Nanobody changes against archaeal eS24

The target is small ribosomal subunit protein eS24 from Candidatus Woesearchaeota archaeon, and the binder is a nanobody.

Target sequence: MELTITGQKENALLQRKDVTATLSFDKATPSNAEVAKALAAKLSTSEDTIVVKRIEGGFGTTSAKVHALVYASAEQKLRIEPKKKAKKVEGAPAPAAK
Starting nanobody, the first baseline: QVQLQESGGGLVQPGGSLRLSCAASGDISSNYIMGWYRQAPGHQRELVAVKLRNGDSLYTESVKGRFTISRDNARKMVYLQMNSLKPEDTAVYYCNAEDASYYYGYYDYYDYWGQGTQVTVSS

Every structure, contact and outcome on this page is computed; nothing here has been tested in the lab.

The first trial makes the change D111Y. The variant scores level with the baseline, which stays as it is. D111, counting straight along the chain, lies in CDR3 of the nanobody, where its negative charge forms a salt bridge with the target's K53. In the variant, Y111 makes a hydrogen bond to K53 instead. The binding pose shifts as well: the binder's V50 now packs against the target's L13, while I33 loses its packing on I80. A likely reason for the even result is that tyrosine's hydroxyl keeps a polar link to the lysine, although the charge is gone.

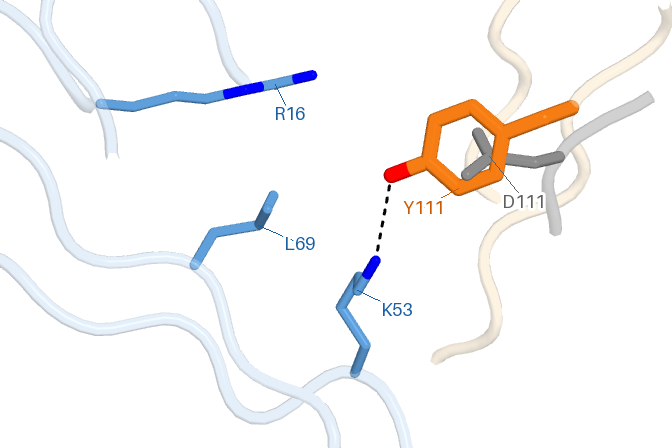
Close-up of D111Y, with the old side chain in gray, the new one in orange and the target's R16, K53 and L69 in blue. These views use one predicted model apiece and draw its polar contacts as dashes; the text follows the consensus of the predictions, so the two can differ.

The next trial makes the change R53G. Predicted affinity falls, so the change is dropped. R53 is in CDR2. In the baseline its side chain hydrogen-bonds to the backbone of the target's I80 and lies against P82. Glycine has no side chain to do either job, which probably accounts for the drop. The model does not place this variant reliably, so its own contacts can't be read.

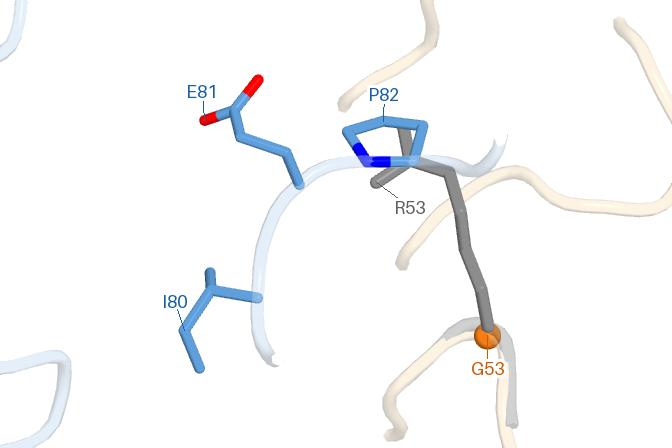
Close-up of R53G, with the target's I80, E81 and P82.

Another trial returns to position 53 and pairs two changes, R53Q and Y104F. The pair scores below the baseline and is not kept. R53 has the same role as before, bonding to the backbone of I80 and packing on P82, while Y104 in CDR3 packs on the target's K88. Glutamine is polar but shorter than arginine and uncharged, so it may be a poor stand-in; phenylalanine differs from tyrosine only by the missing hydroxyl. The variant has no dependable pose, and the trial can't say how the loss divides between the two changes.

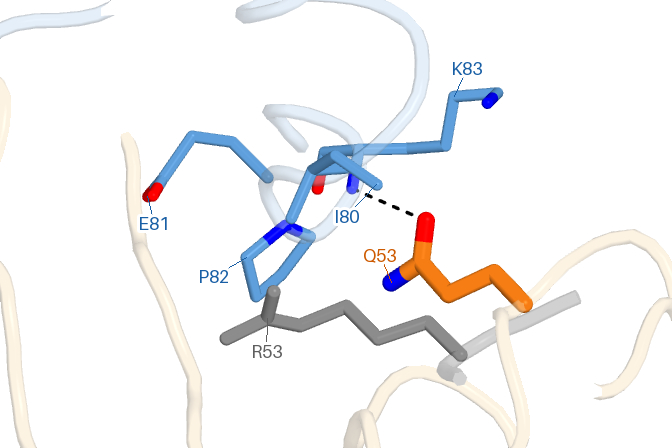
Close-up of R53Q, with the target's I80, E81, P82 and K83.

Position 111 comes up again with the change D111G. It is expected to reduce affinity, and the baseline stands. The aspartate's salt bridge with the target's K53 is what the baseline has here, and glycine offers neither a charge nor a side chain to replace it. Tyrosine, which can still bond to K53, held level at this position, so the likely cost is losing any side-chain link to that lysine. The predicted pose is too uncertain to show what else changes.

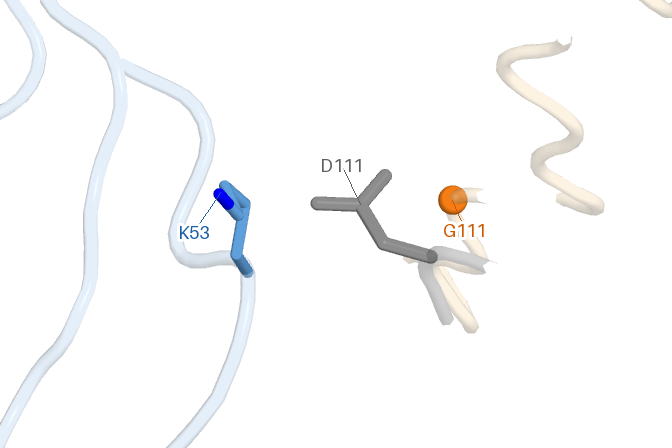
Close-up of D111G, with the target's K53.

The next change is S57T, in CDR2. Predicted affinity rises, and the variant becomes the new baseline. Neither the serine nor the threonine makes a steady contact with the target. Elsewhere, the binder's L47 gains packing on the target's N11, and Y109 loses its packing on L69. The contacts do not really explain the gain. Threonine adds only one methyl group, and any benefit may come indirectly, through the loop itself.

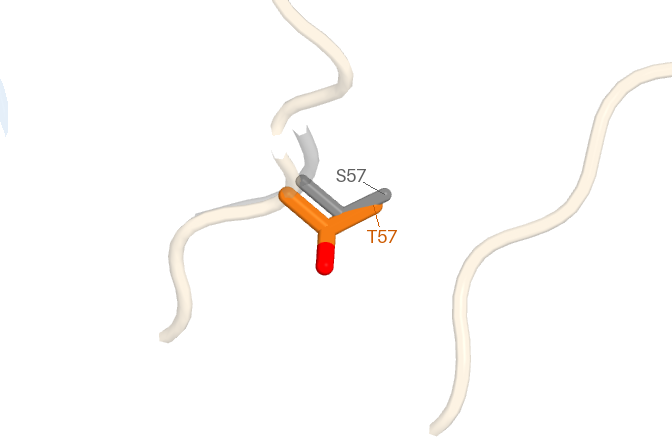
Close-up of S57T, where no target residue is close enough to be drawn.

Two CDR3 changes follow together, E98N and Y107R. The pair scores far below the baseline and is rejected. E98 forms a salt bridge with the target's R16. Y107 packs on V51 and P82 and hydrogen-bonds to E81. Asparagine is neutral and cannot keep the salt bridge, and arginine gives up tyrosine's aromatic ring, so both changes plausibly hurt. With no trustworthy pose for the variant, their shares can't be separated.

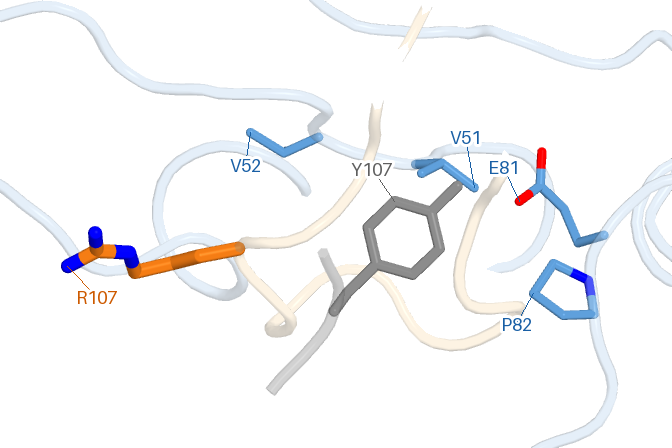
Close-up of Y107R, laid onto the earlier design's pose, with the target's V51, V52, E81 and P82.

The next trial again pairs two CDR3 changes, E98D and Y109D. Predicted affinity decreases sharply, and the baseline is unchanged. The salt bridge between E98 and the target's R16 is at stake once more, as is the packing of Y109 on K53. Aspartate keeps the negative charge at 98 but has a shorter side chain, which may not reach as well. At 109 it replaces a large aromatic surface with a small charged group. The model settles on no clear pose, and neither change can be blamed alone.

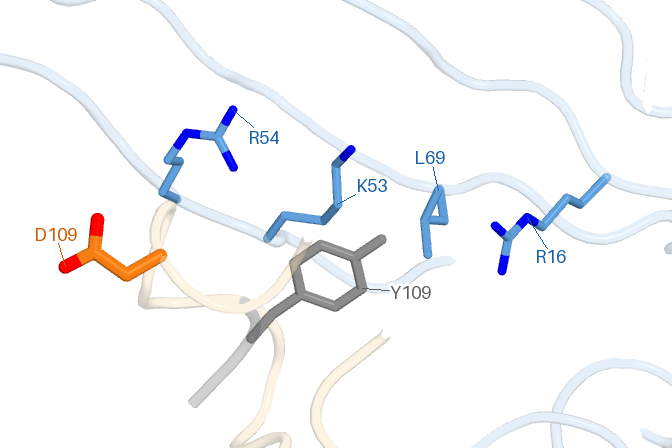
Close-up of Y109D, laid onto the earlier design's pose, with the target's R16, K53, R54 and L69.

I33M in CDR1 and L58R in CDR2 are tried together. The pair scores above the baseline and is carried forward. I33 has only a slight contact with the target's I80, whereas M33 packs properly against it. L58 packs on L13; R58 keeps that packing and adds side-chain hydrogen bonds to the backbone of L13 and to Q76, despite sitting near the like-charged R79. The binder's R45 also gains a backbone hydrogen bond to K9, and V50 packs on L13. Longer side chains with more reach are a reasonable explanation, but this trial does not show which change matters more.

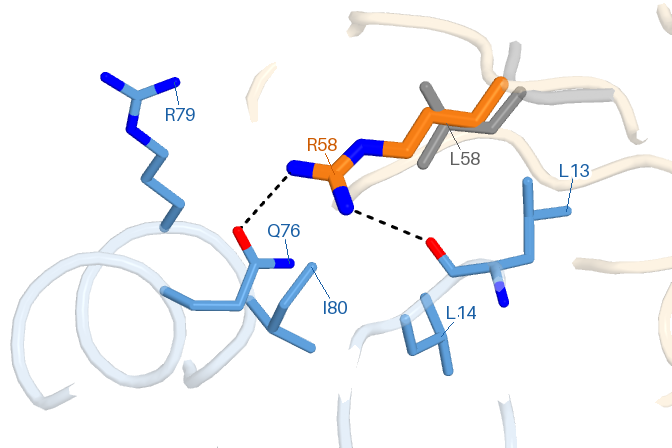
Close-up of L58R, with the target's L13, L14, Q76, R79 and I80.

Y109H, in CDR3, is next. It makes no clear difference, and the baseline stays in place. Y109 packs on the target's V51, K53 and L69 and hydrogen-bonds to E81. H109 keeps only the packing on K53, but the neighboring Y107 picks up a hydrogen bond to E81. That substitution of one tyrosine for another at E81 may be why the smaller aromatic ring costs so little.

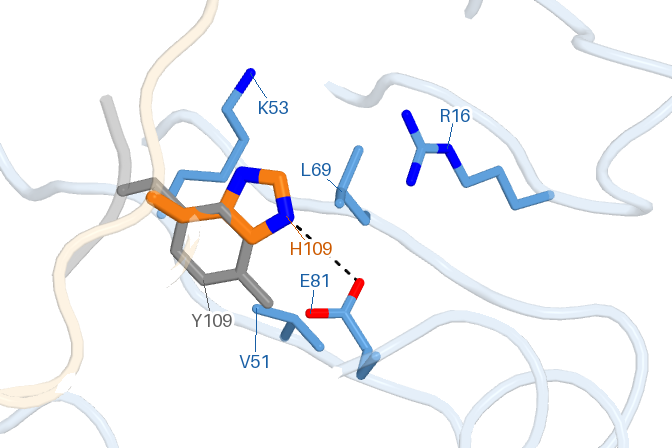
Close-up of Y109H, with the target's R16, V51, K53, L69 and E81.

D99Y, also in CDR3, replaces an acid with an aromatic residue. It is expected to enhance affinity and joins the baseline. D99 has no steady contact with the target, and Y99 only grazes P95. The pose shifts, and the backbone hydrogen bond from the binder's R45 to K9 is lost. So slight a new contact does not account for the improvement. Tyrosine's larger surface may help near a proline, but that is a tentative reading.

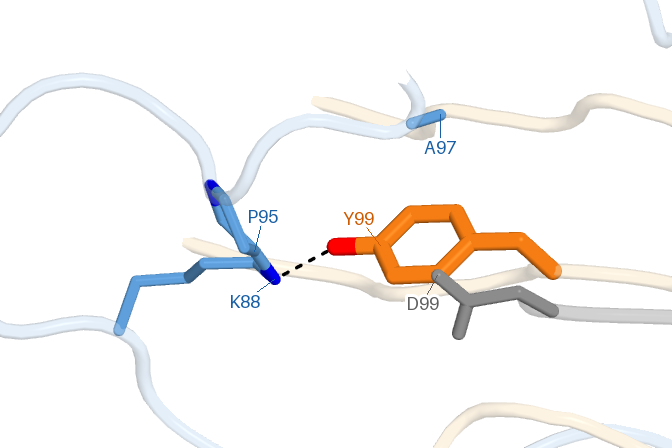
Close-up of D99Y, with the target's K88, P95 and A97.

The change M33I puts the original isoleucine back at position 33 in CDR1. Predicted affinity falls, and methionine stays. M33 packs on the target's L14 and I80, while I33 makes only a light contact with I80. New packing of V50 on L14 and of Y107 on P82 does not make up for this. Methionine's longer, flexible side chain probably covers more of this greasy patch. Because the change is made alone, it supports methionine's share in the earlier paired gain, at least in this later baseline.

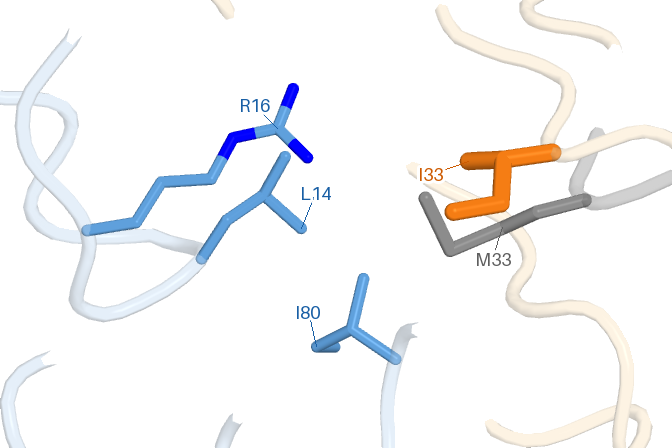
Close-up of M33I, with the target's L14, R16 and I80.

R53I in CDR2 is combined with Y110M in CDR3. The variant scores below the baseline and is set aside. I53 still packs on the target's P82 but loses the hydrogen bond to the backbone of I80, as expected for a side chain that cannot form one. M110 loses the packing that Y110 has on A97. The pose also moves: N31 now packs on K84, M33 on P82 and Q44 on K9, while R58 loses its bond to Q76 and A100 its packing on P82. The outcome belongs to the pair, though the lost bond at 53 fits the earlier trials there.

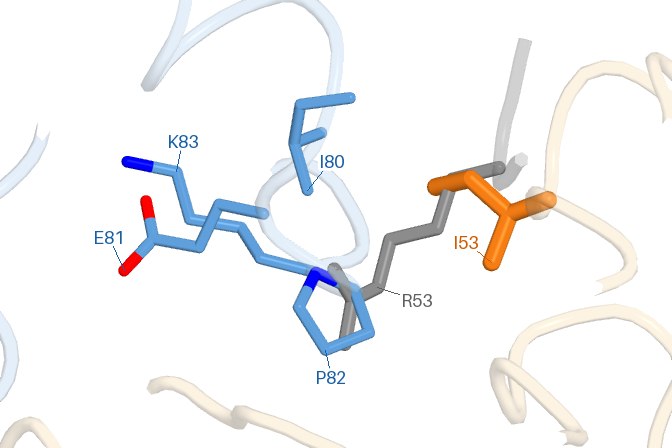
Close-up of R53I, with the target's I80, E81, P82 and K83.

D108E and Y109H, neighbors in CDR3, are changed together. Predicted affinity increases, and the pair enters the baseline. D108 hardly reaches the target, touching only A94, while E108 forms a salt bridge with K98. H109 keeps the packing on K53 but gives up L69. The pose shifts, T60 gains packing on L13, and Y104 gains packing on V89 and A92. Glutamate's extra length may be what lets the charge meet the lysine. Y109H alone made no clear difference in an earlier baseline, which points toward D108E without proving it.

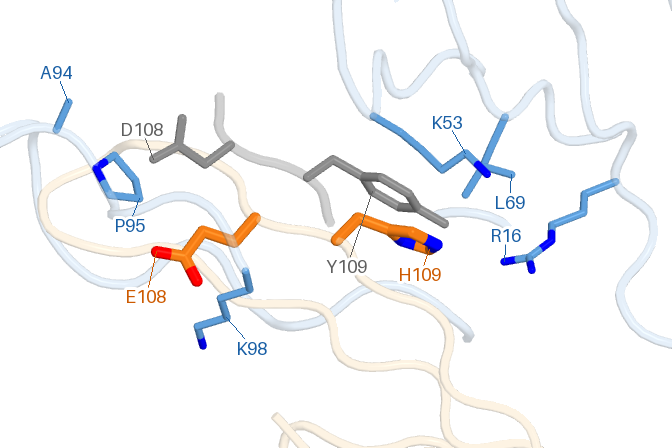
Close-up of Y109H and D108E, with the target's R16, K53, L69, A94, P95 and K98.

Two CDR2 changes come next, V50A and L52R. Together they are expected to reduce affinity greatly, and the baseline holds. V50 packs on the target's L13, and L52 packs on I80. Alanine offers less greasy surface, and arginine brings a charge to a spot where leucine meets isoleucine. Either could do harm, but the variant's pose is unreliable and the trial does not separate them.

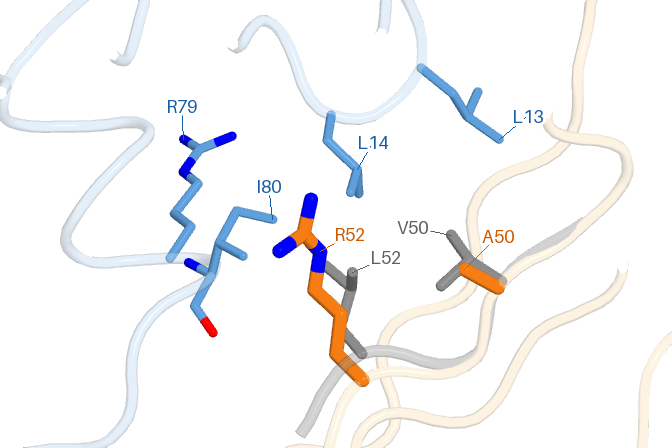
Close-up of L52R and V50A, laid onto the earlier design's pose, with the target's L13, L14, R79 and I80.

V50F tests a larger side chain at the same CDR2 position. Predicted affinity falls by a wide margin, and valine is retained. F50 actually packs on both L13 and L14, where V50 packs only on L13. Around it, however, L47 loses L14, R58 loses its hydrogen bond to Q76, and T60 loses L13. The likely problem is size: the bulky ring seems to gain its own contact at its neighbors' expense.

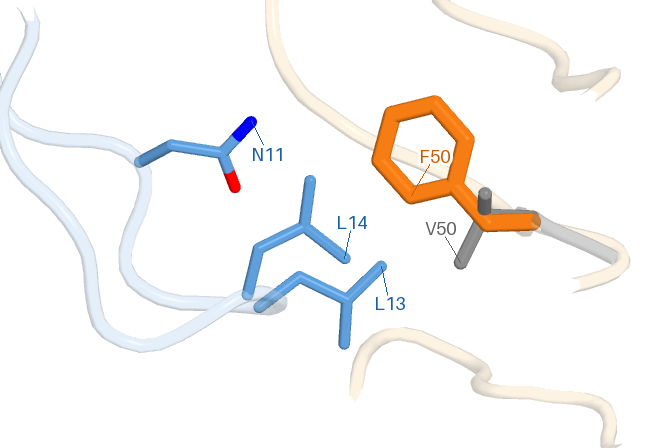
Close-up of V50F, with the target's N11, L13 and L14.

D111W brings a third replacement to position 111 in CDR3. The variant scores below the baseline and goes no further. In the current pose D111 just brushes the target's K53, and W111 packs on it. The pose shifts, with Y99 gaining P93 and Y107 gaining K77 and P82, but Y102 loses P82 and Y104 loses V89 and A92. Tryptophan's bulk may disturb the loop more than its new packing repays.

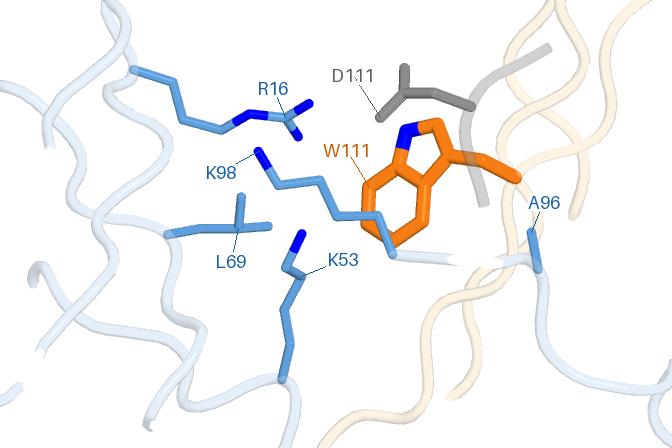
Close-up of D111W, with the target's R16, K53, L69, A96 and K98.

E108R reverses the charge at position 108 in CDR3. It scores about even with the baseline, which is kept. E108 has its salt bridge with the target's K98; R108 gives that up and packs on P95 instead. The new packing may offset the lost charge pairing, so the salt bridge does not look essential.

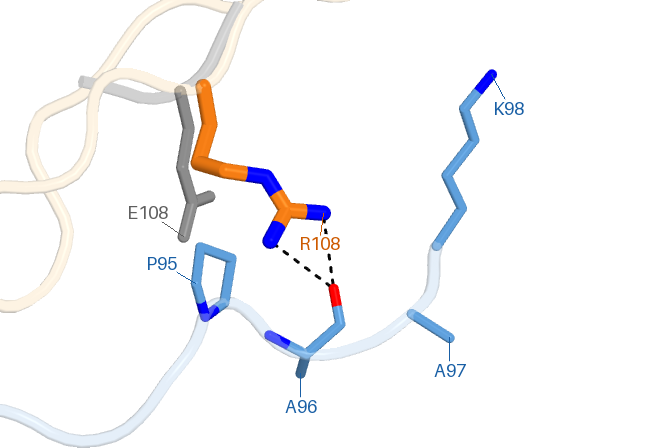
Close-up of E108R, with the target's P95, A96, A97 and K98.

The overall best design is therefore the baseline that carries S57T, I33M, L58R, D99Y, D108E and Y109H. It scores far above the starting nanobody, and its predicted interface is a confident one.

Best design: QVQLQESGGGLVQPGGSLRLSCAASGDISSNYMMGWYRQAPGHQRELVAVKLRNGDTRYTESVKGRFTISRDNARKMVYLQMNSLKPEDTAVYYCNAEYASYYYGYYEHYDYWGQGTQVTVSS

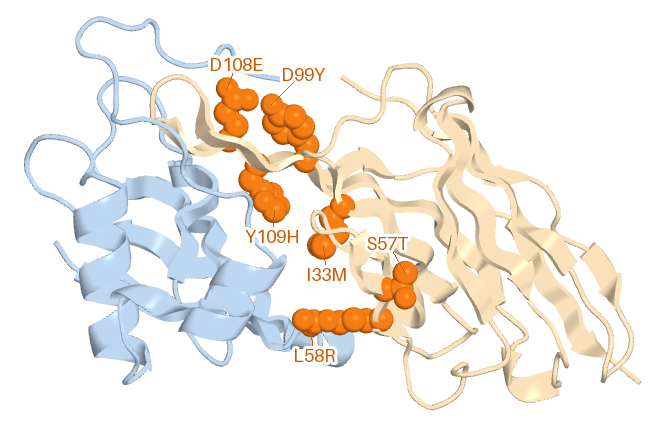
The whole final complex, with the target in pale blue, the binder in pale orange and the side chains that differ from the start as orange spheres.

Taken together, the predictions favor a binder that meets two kinds of surface on this target. The first is a greasy patch around L13, L14 and I80, covered by the binder's L47, V50, L52 and M33. Position 33 favors methionine over isoleucine. Position 50 favors a side chain of valine's size: phenylalanine is much worse, and alanine fails badly too, though only alongside L52R. Leucine at 52 suits I80, but that same pairing leaves the cost of arginine there unproven.

At the edge of this patch, polar side chains with reach do well. Arginine at 53 bonds to the backbone of I80 and packs on P82, and glycine, glutamine and isoleucine all score lower there, the last two in paired trials. Arginine at 58 bonds to L13 and Q76, but its gain came together with I33M. Threonine at 57 is favored over serine without a contact to explain it.

The second surface is charged and rich in lysine and proline, and CDR3 covers it with acids and tyrosines. Glutamate at 98 pairs with R16, and both trials that replace it score far lower, each with a second change. Tyrosine at 107 packs on V51 and K53 and bonds to E81; arginine there appears only in one of those failed pairs. At 109, tyrosine and histidine score alike when compared directly, while aspartate appears in the other failed pair. At 111, aspartate and tyrosine are level, and glycine and tryptophan are worse. Tyrosine is favored over aspartate at 99, although its contact is slight. Position 108 is more tolerant, since glutamate and arginine score about the same.

What the predictions advise against is removing the side chain at 53 or 111, adding bulk at 50 or 111, and, with less certainty, putting a charge at 52 or giving up glutamate at 98.